# Mutating a nanobody against acyl carrier protein phosphodiesterase

The target is acyl carrier protein phosphodiesterase from Paraglaciecola.

Target sequence: MNYIAHIHIGSHTQTNLLGNFLGDFVKGSHLQHLPFEIEQGIRLHRSIDVFTDSHPLIIELRQCFPSNIRRMAGVIIDIYFDYLLMQSWKRYSDTHFNIVFANFYQQLEQFSLPDNAHFNKQAERLKTQQWLNQYVNVESCFRAFTSIEHRLRNKVMFADQAQSFLLLNGDKLESSFQQFYPECLDHGQRFVQDYSLNNNREK

Starting nanobody, numbered sequentially along its chain: DVQLQESGGGLVQAGGSLRLSCAASGSLEDFLEVGWWRQAPGKEREFVARIDILHRTLLADSVKGRFTISIDSAENTLALQMNRLKPEDTAVYYCFAEDDEEYWGQGTQVTVSS

Backbone model:
Amino acid sequence: MNYIAHIHIGSHTQTNLLGNFLGDFVKGSHLQHLPFEIEQGIRLHRSIDVFTDSHPLIIELRQCFPSNIRRMAGVIIDIYFDYLLMQSWKRYSDTHFNIVFANFYQQLEQFSLPDNAHFNKQAERLKTQQWLNQYVNVESCFRAFTSIEHRLRNKVMFADQAQSFLLLNGDKLESSFQQFYPECLDHGQRFVQDYSLNNNREK
Amino acid sequence: DVQLQESGGGLVQAGGSLRLSCAASGSLEDFLEVGWWRQAPGKEREFVARIDILHRTLLADSVKGRFTISIDSAENTLALQMNRLKPEDTAVYYCFAEDDEEYWGQGTQVTVSS
Repeated sequence: MNYIAHIHIGSHTQTNLLGNFLGDFVKGSHLQHLPFEIEQGIRLHRSIDVFTDSHPLIIELRQCFPSNIRRMAGVIIDIYFDYLLMQSWKRYSDTHFNIVFANFYQQLEQFSLPDNAHFNKQAERLKTQQWLNQYVNVESCFRAFTSIEHRLRNKVMFADQAQSFLLLNGDKLESSFQQFYPECLDHGQRFVQDYSLNNNREK
Repeated sequence: DVQLQESGGGLVQAGGSLRLSCAASGSLEDFLEVGWWRQAPGKEREFVARIDILHRTLLADSVKGRFTISIDSAENTLALQMNRLKPEDTAVYYCFAEDDEEYWGQGTQVTVSS
């Protein structure tokens, strides 16, 4: 899953939004130096990604991509699912995404990882540009694909074919998301229940 | 051209830990994926762990819960933290990066004694 989905899962499970965002930035198994709520969010993020990557619907959906861009399918799906979530937000949240994102930006403003240049760069872009809301438009997905091509120095060209595939197969991707995402949310709730019952911070 | 250089291999007793590092001449965050593969004597090279261009990690089932992969963006190094090492982890470990081509390091030997 990508940024918006993990933030939404934090909101849905009533866990720390910043912690759910940090899963891509904080590595390793020794997280005891972090506040409990931040550690919980990071571990939830990791559990969601494992659940997603092993899910039969996601595996099947990746296999539907044309063979020449299939190695990008995981990247394409994760980005596009943020758009699908934004389009169906009222189905999955009683709180408008503008309120959820405002709370996330507030938490982000008050946090830093001085020794993590990648996090600090992404955090600064999010704080200054506040671009999460732009994912109500599918064009934000297409810009992200082109940005990834540019980062790859145009050596892996996939964005035009990804756009064509998504436009032709939008109903299939939406159907897959609507079946998958409730199971993903249920997984997150079970993780939080089990985490609270079974975890103590080590002293 | 992209150059990858591993370090941190060695001899360790079972249950011990090692940390491998890989220095790269290009930005590690701008590959489709970067990772680690290993080759035991008489076996084919096998996947260990990777980080993709969205910073998502994948680990082989045989190392989940024991190994951690990370990028240090400030040092531009790829790390593999290996905990609770087993004799079965004995292999040459290769740093790997991919865009339209595959790039491999020279390998570093890890030996786990029982």

Every structure described here, and every gain, loss or tie in binding, is a computed estimate rather than a measurement.

## Step 1: arginine 56 to asparagine

The arginine 56 to asparagine variant is predicted to bind more weakly than the starting design, which remains the baseline. In the nanobody's CDR2 loop, Arg56 forms a salt bridge with target Asp78, lies against target Val75 and hydrogen-bonds to the backbone of target Gly74. Asparagine offers only a hydrogen bond to Asp78, suggesting that this site prefers a long, positively charged side chain.

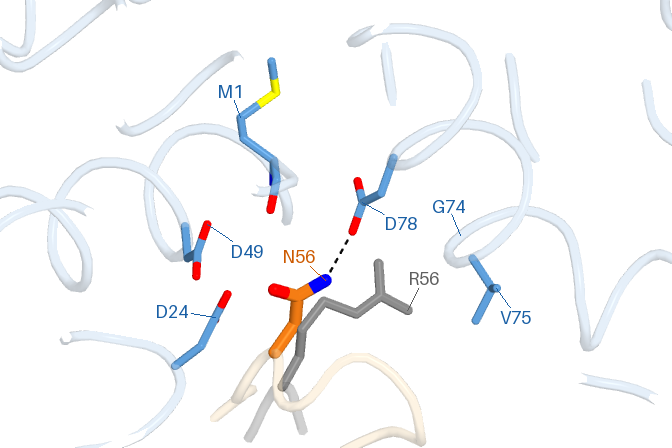
Arginine 56 to asparagine, with the old side chain in gray, the new one in orange and target residues, including Gly74, Val75 and Asp78, in blue. Dashes in these pictures mark polar contacts in a single prediction; a bond that most other predictions lack is treated as absent in the text.

## Step 2: histidine 55 to threonine

As far as predicted binding goes, histidine 55 to threonine is neutral, and the baseline stands. His55 in CDR2 rests against target His118 and hydrogen-bonds to it, while its backbone bonds to target Lys27. Threonine preserves all of this except the hydrogen bond to His118, which therefore appears dispensable.

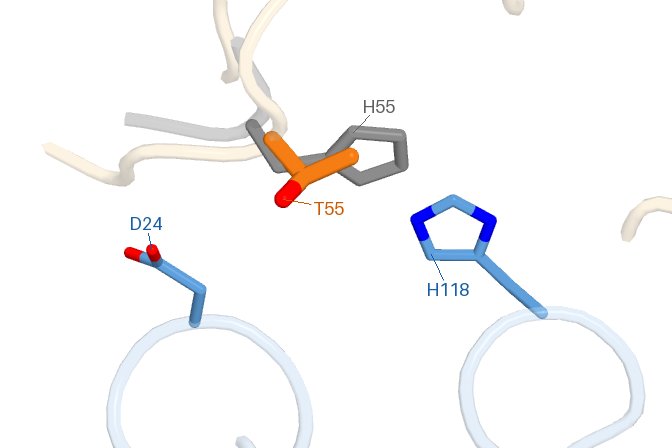
Histidine 55 to threonine, beside target Asp24 and His118.

## Step 3: histidine 55 to glutamine

Histidine 55 to glutamine is a predicted improvement and becomes the baseline. Like threonine, glutamine keeps the backbone bond to target Lys27 and touches target His118 without hydrogen-bonding to it. Nearby, binder Leu54 loses contact with target Ile79. These contacts do not explain why glutamine does better.

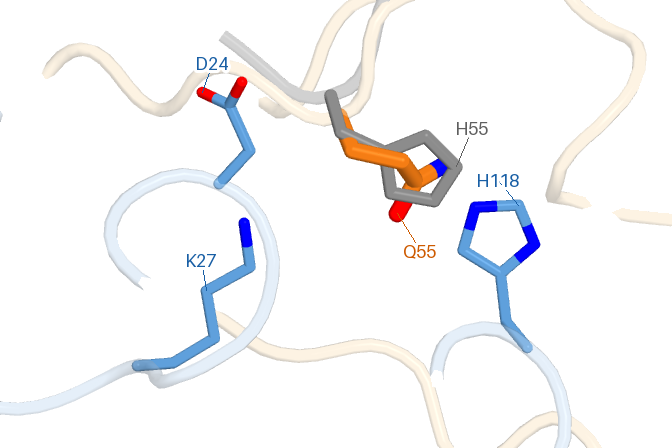
Histidine 55 to glutamine, with target Asp24, Lys27 and His118.

## Step 4: isoleucine 53 to aspartate

The computed effect of isoleucine 53 to aspartate on binding is severely detrimental, and the mutation is dropped. Ile53 in CDR2 nestles among target Ile148, Arg151 and Leu152, with a backbone hydrogen bond to Arg151. The variant cannot be placed reliably on the target, so its contacts are unknown. A likely cause is the cost of stripping water from a carboxylate in a largely nonpolar site.

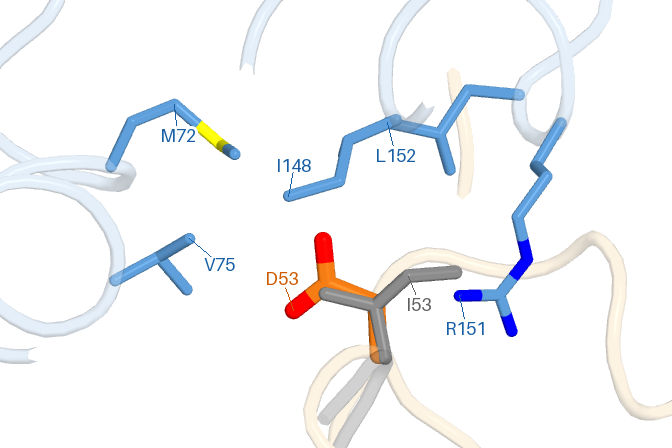
Isoleucine 53 to aspartate, overlaid on the baseline's pose among target Met72, Val75, Ile148, Arg151 and Leu152.

## Step 5: glutamate 98 to tryptophan

With glutamate 98 to tryptophan, the modelled complex holds together less tightly than the baseline, so Glu98 stays. This CDR3 position trades a salt bridge with target Arg71 for packing against it. Binder Asp99 loses its backbone bond to Arg71, binder Asp100 gains a salt bridge there, and binder Glu101 and Tyr103 engage target Lys155. The bulky ring may push the loop into a less favorable arrangement.

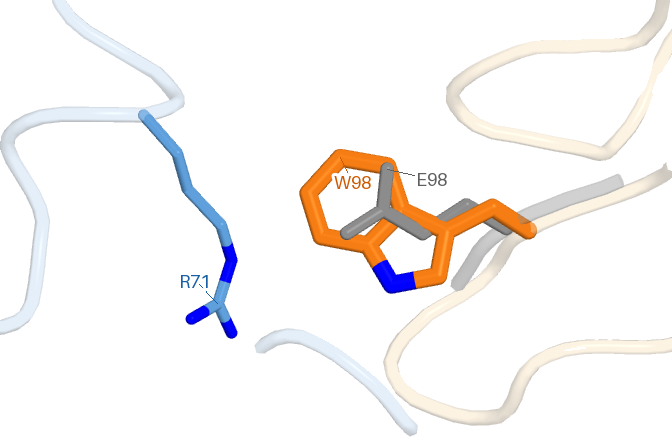
Glutamate 98 to tryptophan, next to target Arg71.

## Step 6: leucine 32 to glutamine

Leucine 32 to glutamine is a large loss for predicted binding and is not kept. Leu32 in CDR1 lies against target Arg71 and Met72. Glutamine touches both and even adds a hydrogen bond to Arg71. That bond probably cannot repay the cost of putting a polar amide where a hydrophobic side chain fits.

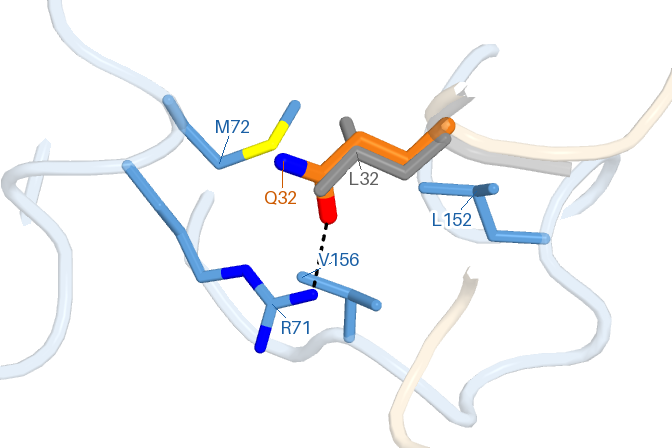
Leucine 32 to glutamine, among target Arg71, Met72, Leu152 and Val156.

## Step 7: glutamine 55 to aspartate and threonine 57 to isoleucine

The variant combining glutamine 55 to aspartate with threonine 57 to isoleucine is predicted to bind more weakly than the baseline, and neither CDR2 mutation is retained. Binder Asp55 gives up contact with target His118 and the backbone bond to target Lys27, forming a salt bridge with that lysine and pressing against target Asp24. Binder position 57 touches Lys27 before and after. Repulsion between the aspartates is plausible, but the two mutations' effects cannot be separated.

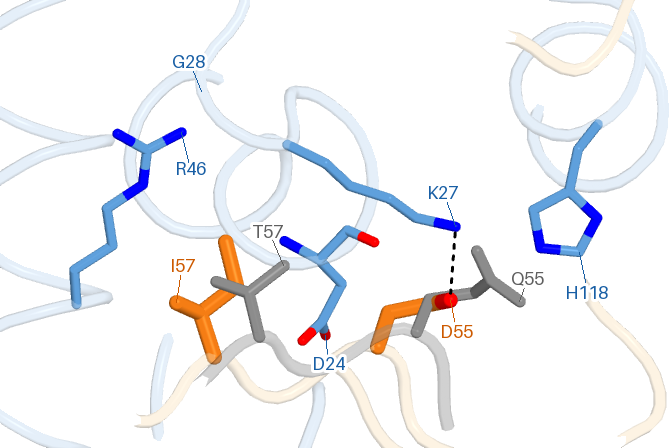
Glutamine 55 to aspartate and threonine 57 to isoleucine, near target Asp24, Lys27, Gly28 and His118.

## Step 8: aspartate 30 to tyrosine

For modelled binding, aspartate 30 to tyrosine is strongly detrimental, leaving the baseline unchanged. Asp30 in CDR1 forms a salt bridge with target Arg151, whereas tyrosine leans on target Arg153. Binder Glu29 also loses its backbone bond to Arg151, binder Asp99 its salt bridge to Arg153, and framework Thr68 its contact with target Lys27. The small acid seems to anchor a wider network on this basic patch.

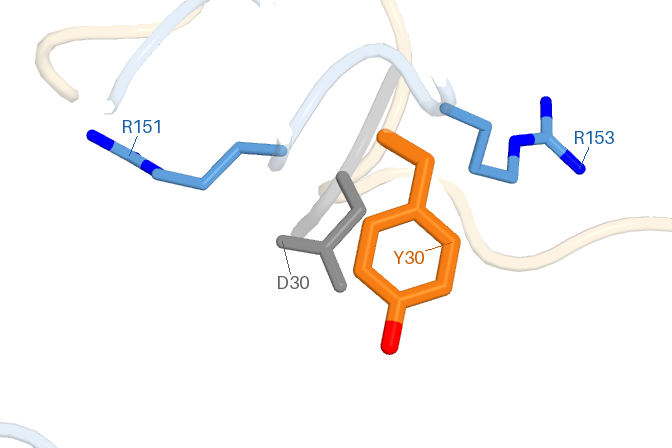
Aspartate 30 to tyrosine, with target Arg151 and Arg153.

## Step 9: aspartate 52 to threonine and glutamine 55 to histidine

Aspartate 52 to threonine with glutamine 55 to histidine is expected to be a wash, and the pair is set aside. In CDR2, position 52 makes no lasting target contact in either form. Histidine recovers its hydrogen bond to target His118 and touches target Asp24. Binder Leu54 and Arg56 gain contacts with target Ile79 and Asp49, respectively, while binder Ile53 loses its backbone bond to target Arg151. These changes may offset one another.

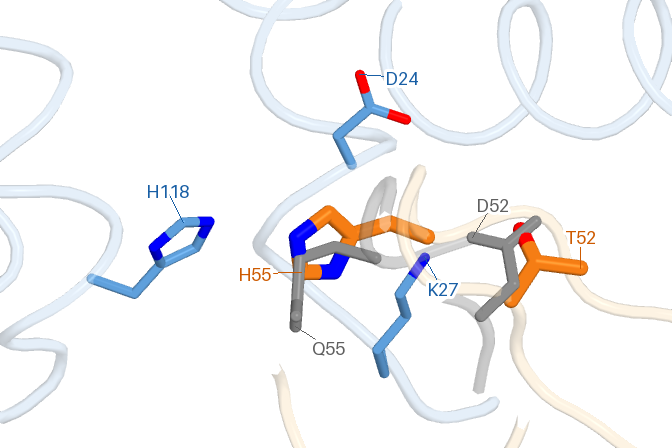
Aspartate 52 to threonine and glutamine 55 to histidine, with target Asp24, Lys27 and His118.

## Step 10: arginine 56 to lysine and glutamate 102 to aspartate

The predicted effect of arginine 56 to lysine together with glutamate 102 to aspartate is favorable, and both enter the baseline. Where binder Arg56 pairs with target Asp78, lysine forms salt bridges with target Asp24 and Asp49 and hydrogen-bonds to the backbone of target Met1. Binder Gln55 also gains contact with Asp24.

Position 102 in CDR3 has no persistent target contact with either side chain. The fit of lysine's compact charged tip between two carboxylates is thus an attractive explanation, although neither mutation is tested alone.

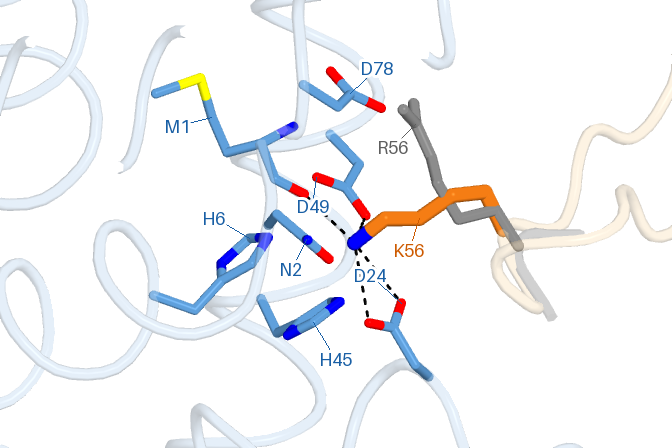
Arginine 56 to lysine, among target residues including Met1, Asp24, Asp49 and Asp78.

## Step 11: glutamine 55 to glycine

With glutamine 55 to glycine, the modelled complex is about as tight as the baseline, which keeps Gln55. Glycine loses the packing against target Asp24 and His118 but retains the backbone bond to target Lys27. Binder Lys56 shifts from target Met1 and Asp24 to a salt bridge with target Asp53, near the like charge of target Arg62. A side chain at position 55 appears unnecessary in this setting.

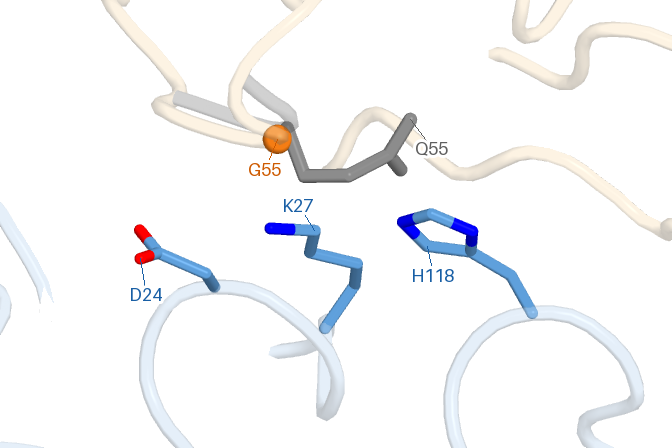
Glutamine 55 to glycine, beside target Asp24, Lys27 and His118.

## Step 12: lysine 56 to tyrosine

Lysine 56 to tyrosine is a major loss for computed binding, so lysine remains. Tyrosine hydrogen-bonds to the backbone of target Met1 and Asn2 and lies against target Met1, Asp24 and Asp78, but the salt bridges to target Asp24 and Asp49 disappear. As with asparagine, a neutral residue seems a poor substitute for a cation in this acidic site.

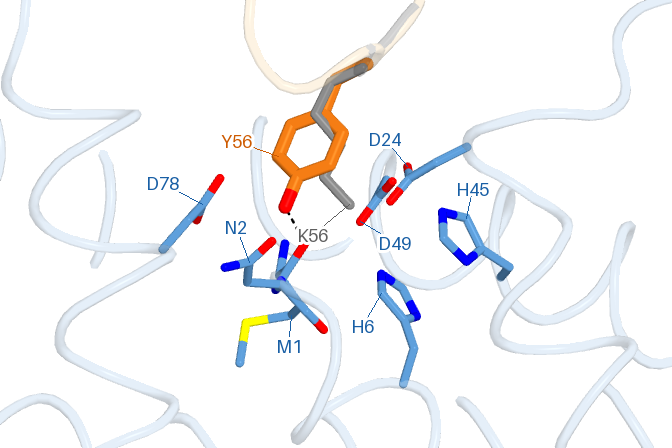
Lysine 56 to tyrosine, with target residues including Met1, Asn2, Asp24, Asp49 and Asp78.

## Step 13: glutamate 101 to lysine

The glutamate 101 to lysine variant has predicted binding on par with the baseline and is not adopted. Neither residue at this CDR3 position engages the target steadily, which probably explains why charge reversal is tolerated. Binder Glu29 loses contact with target His118 at no evident cost.

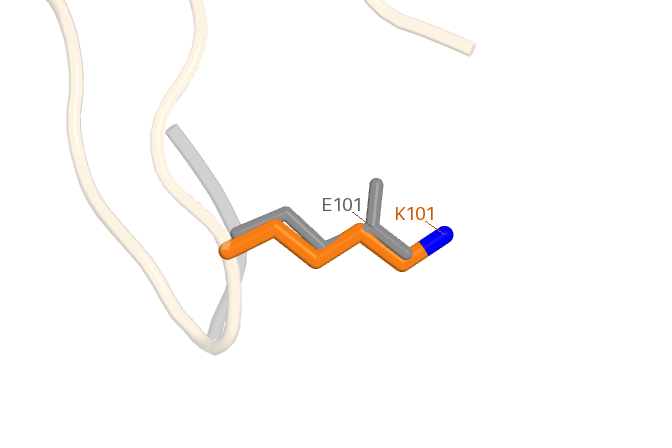
Glutamate 101 to lysine, with no target residue near enough to be drawn.

## Step 14: aspartate 30 to tryptophan and tyrosine 103 to glutamine

In terms of predicted binding, aspartate 30 to tryptophan with tyrosine 103 to glutamine is detrimental, and both are discarded. Tryptophan rests on target Arg153, giving up aspartate's backbone bond to that residue and its salt bridge with target Arg151. Binder Glu29 loses its hold on target His118 and Arg151. In CDR3, position 103 loses only a glancing contact with target Lys155. The resemblance to step 8 points toward position 30 without isolating it.

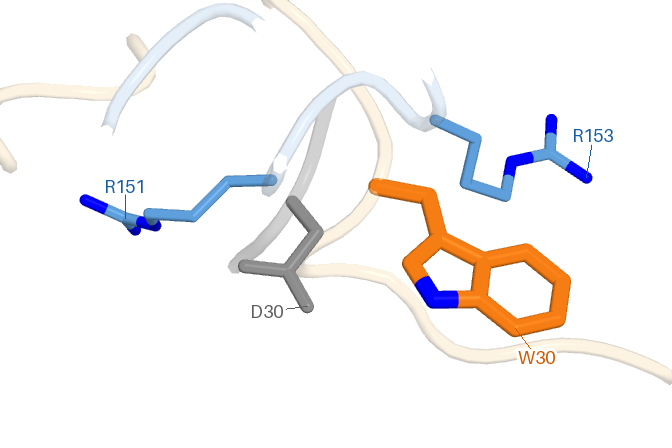
Aspartate 30 to tryptophan, beside target Arg151 and Arg153.

## Step 15: glutamate 98 to lysine

Glutamate 98 to lysine is predicted to be a wash, and the baseline holds. The salt bridge to target Arg71 vanishes, and lysine finds no stable partner on the target. That bridge apparently contributes little, so the setback with tryptophan more likely reflects bulk or loop rearrangement than lost charge.

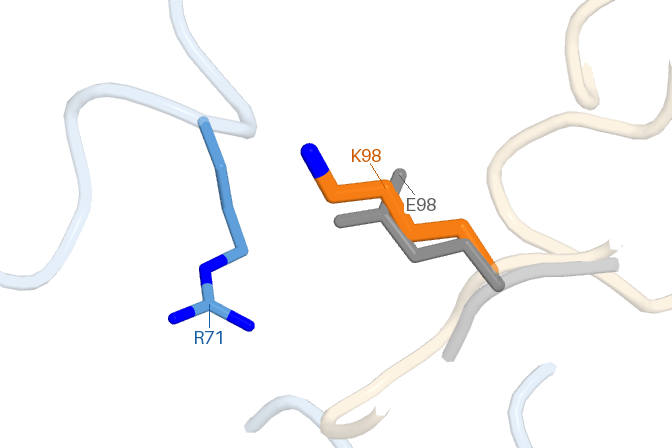
Glutamate 98 to lysine, near target Arg71.

## Step 16: phenylalanine 31 to leucine

The computed effect of phenylalanine 31 to leucine on binding is neutral, so Phe31 stays in CDR1. Both side chains merely graze target Leu152 and Arg153, suggesting little need for an aromatic ring. Binder Glu29 slips off target His118, and binder Asp30 loses its backbone bond to Arg153, without a clear penalty.

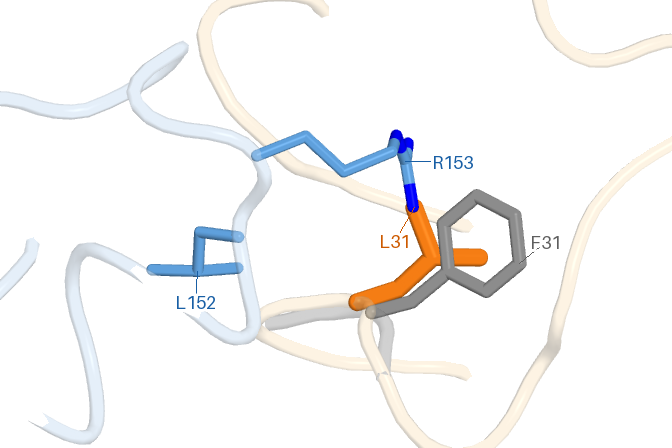
Phenylalanine 31 to leucine, with target Leu152 and Arg153.

## Step 17: aspartate 99 to glutamate

The aspartate 99 to glutamate variant is expected to bind about as tightly as the baseline and is not carried forward. The longer CDR3 acid keeps the salt bridges to target Arg153 and Lys155 and the backbone bond to target Arg71, losing only its packing against Lys155. These flexible basic partners seem to accommodate either length.

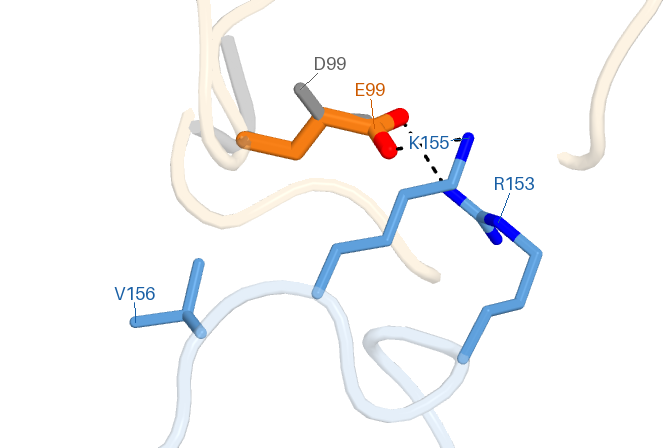
Aspartate 99 to glutamate, beside target Arg153, Lys155 and Val156.

## Step 18: glutamate 33 to tyrosine

Glutamate 33 to tyrosine is a gain for predicted binding and joins the baseline. Glu33 in CDR1 has no consistent target contact, and tyrosine only brushes target Arg71. Meanwhile, binder Asp52 comes near the like-charged target Asp78, and binder Glu29 loses contact with target His118. The contacts offer no clear reason for the gain.

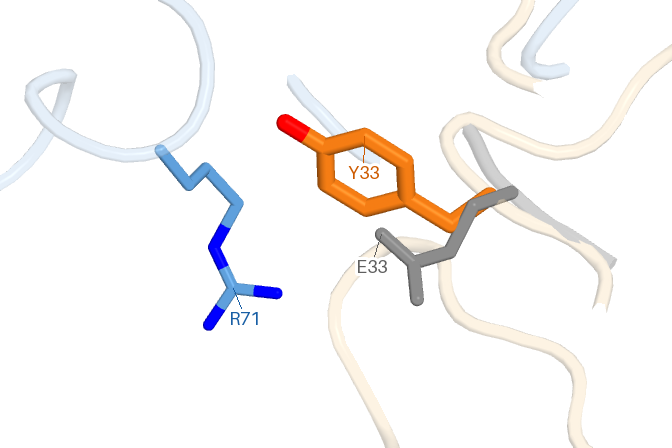
Glutamate 33 to tyrosine, next to target Arg71.

## The resulting design

The best design overall carries glutamate 33 to tyrosine, histidine 55 to glutamine, arginine 56 to lysine and glutamate 102 to aspartate. It is predicted to bind far better than the starting nanobody, and its interface is modelled with confidence.

Final sequence: DVQLQESGGGLVQAGGSLRLSCAASGSLEDFLYVGWWRQAPGKEREFVARIDILQKTLLADSVKGRFTISIDSAENTLALQMNRLKPEDTAVYYCFAEDDEDYWGQGTQVTVSS

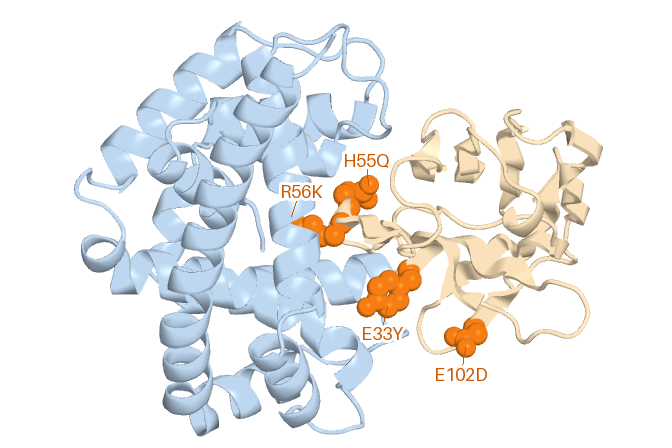
The whole final complex, with the target in pale blue, the binder in pale orange and the side chains that differ from the start as orange spheres.

## What this target wants from a binder

The predictions favor hydrophobic packing supported by well-placed charges. Binder Leu32 covers target Arg71 and Met72, while binder Ile53 fits among target Ile148, Arg151 and Leu152. Binder Leu54, never mutated here, extends this nonpolar surface to target Val75 and Ile79. Binder position 30 is best served by a small acid facing target Arg151, and position 56 by a cation, with lysine reaching target Asp24 and Asp49 in the best design.

Elsewhere on the binder, the predictions favor tyrosine at 33 and glutamine at 55, though glycine does about as well at 55 alongside Lys56. Either acid suits position 99, leucine is tolerated at 31, and positions 98 and 101 each accept charge reversal.

They argue against polar replacements at binder positions 32 and 53, aromatic rings at 30, neutral residues at 56, tryptophan at 98, and aspartate at 55 combined with isoleucine at 57. New hydrogen bonds at positions 32 and 56 do not rescue predicted binding when the hydrophobic character or positive charge is lost.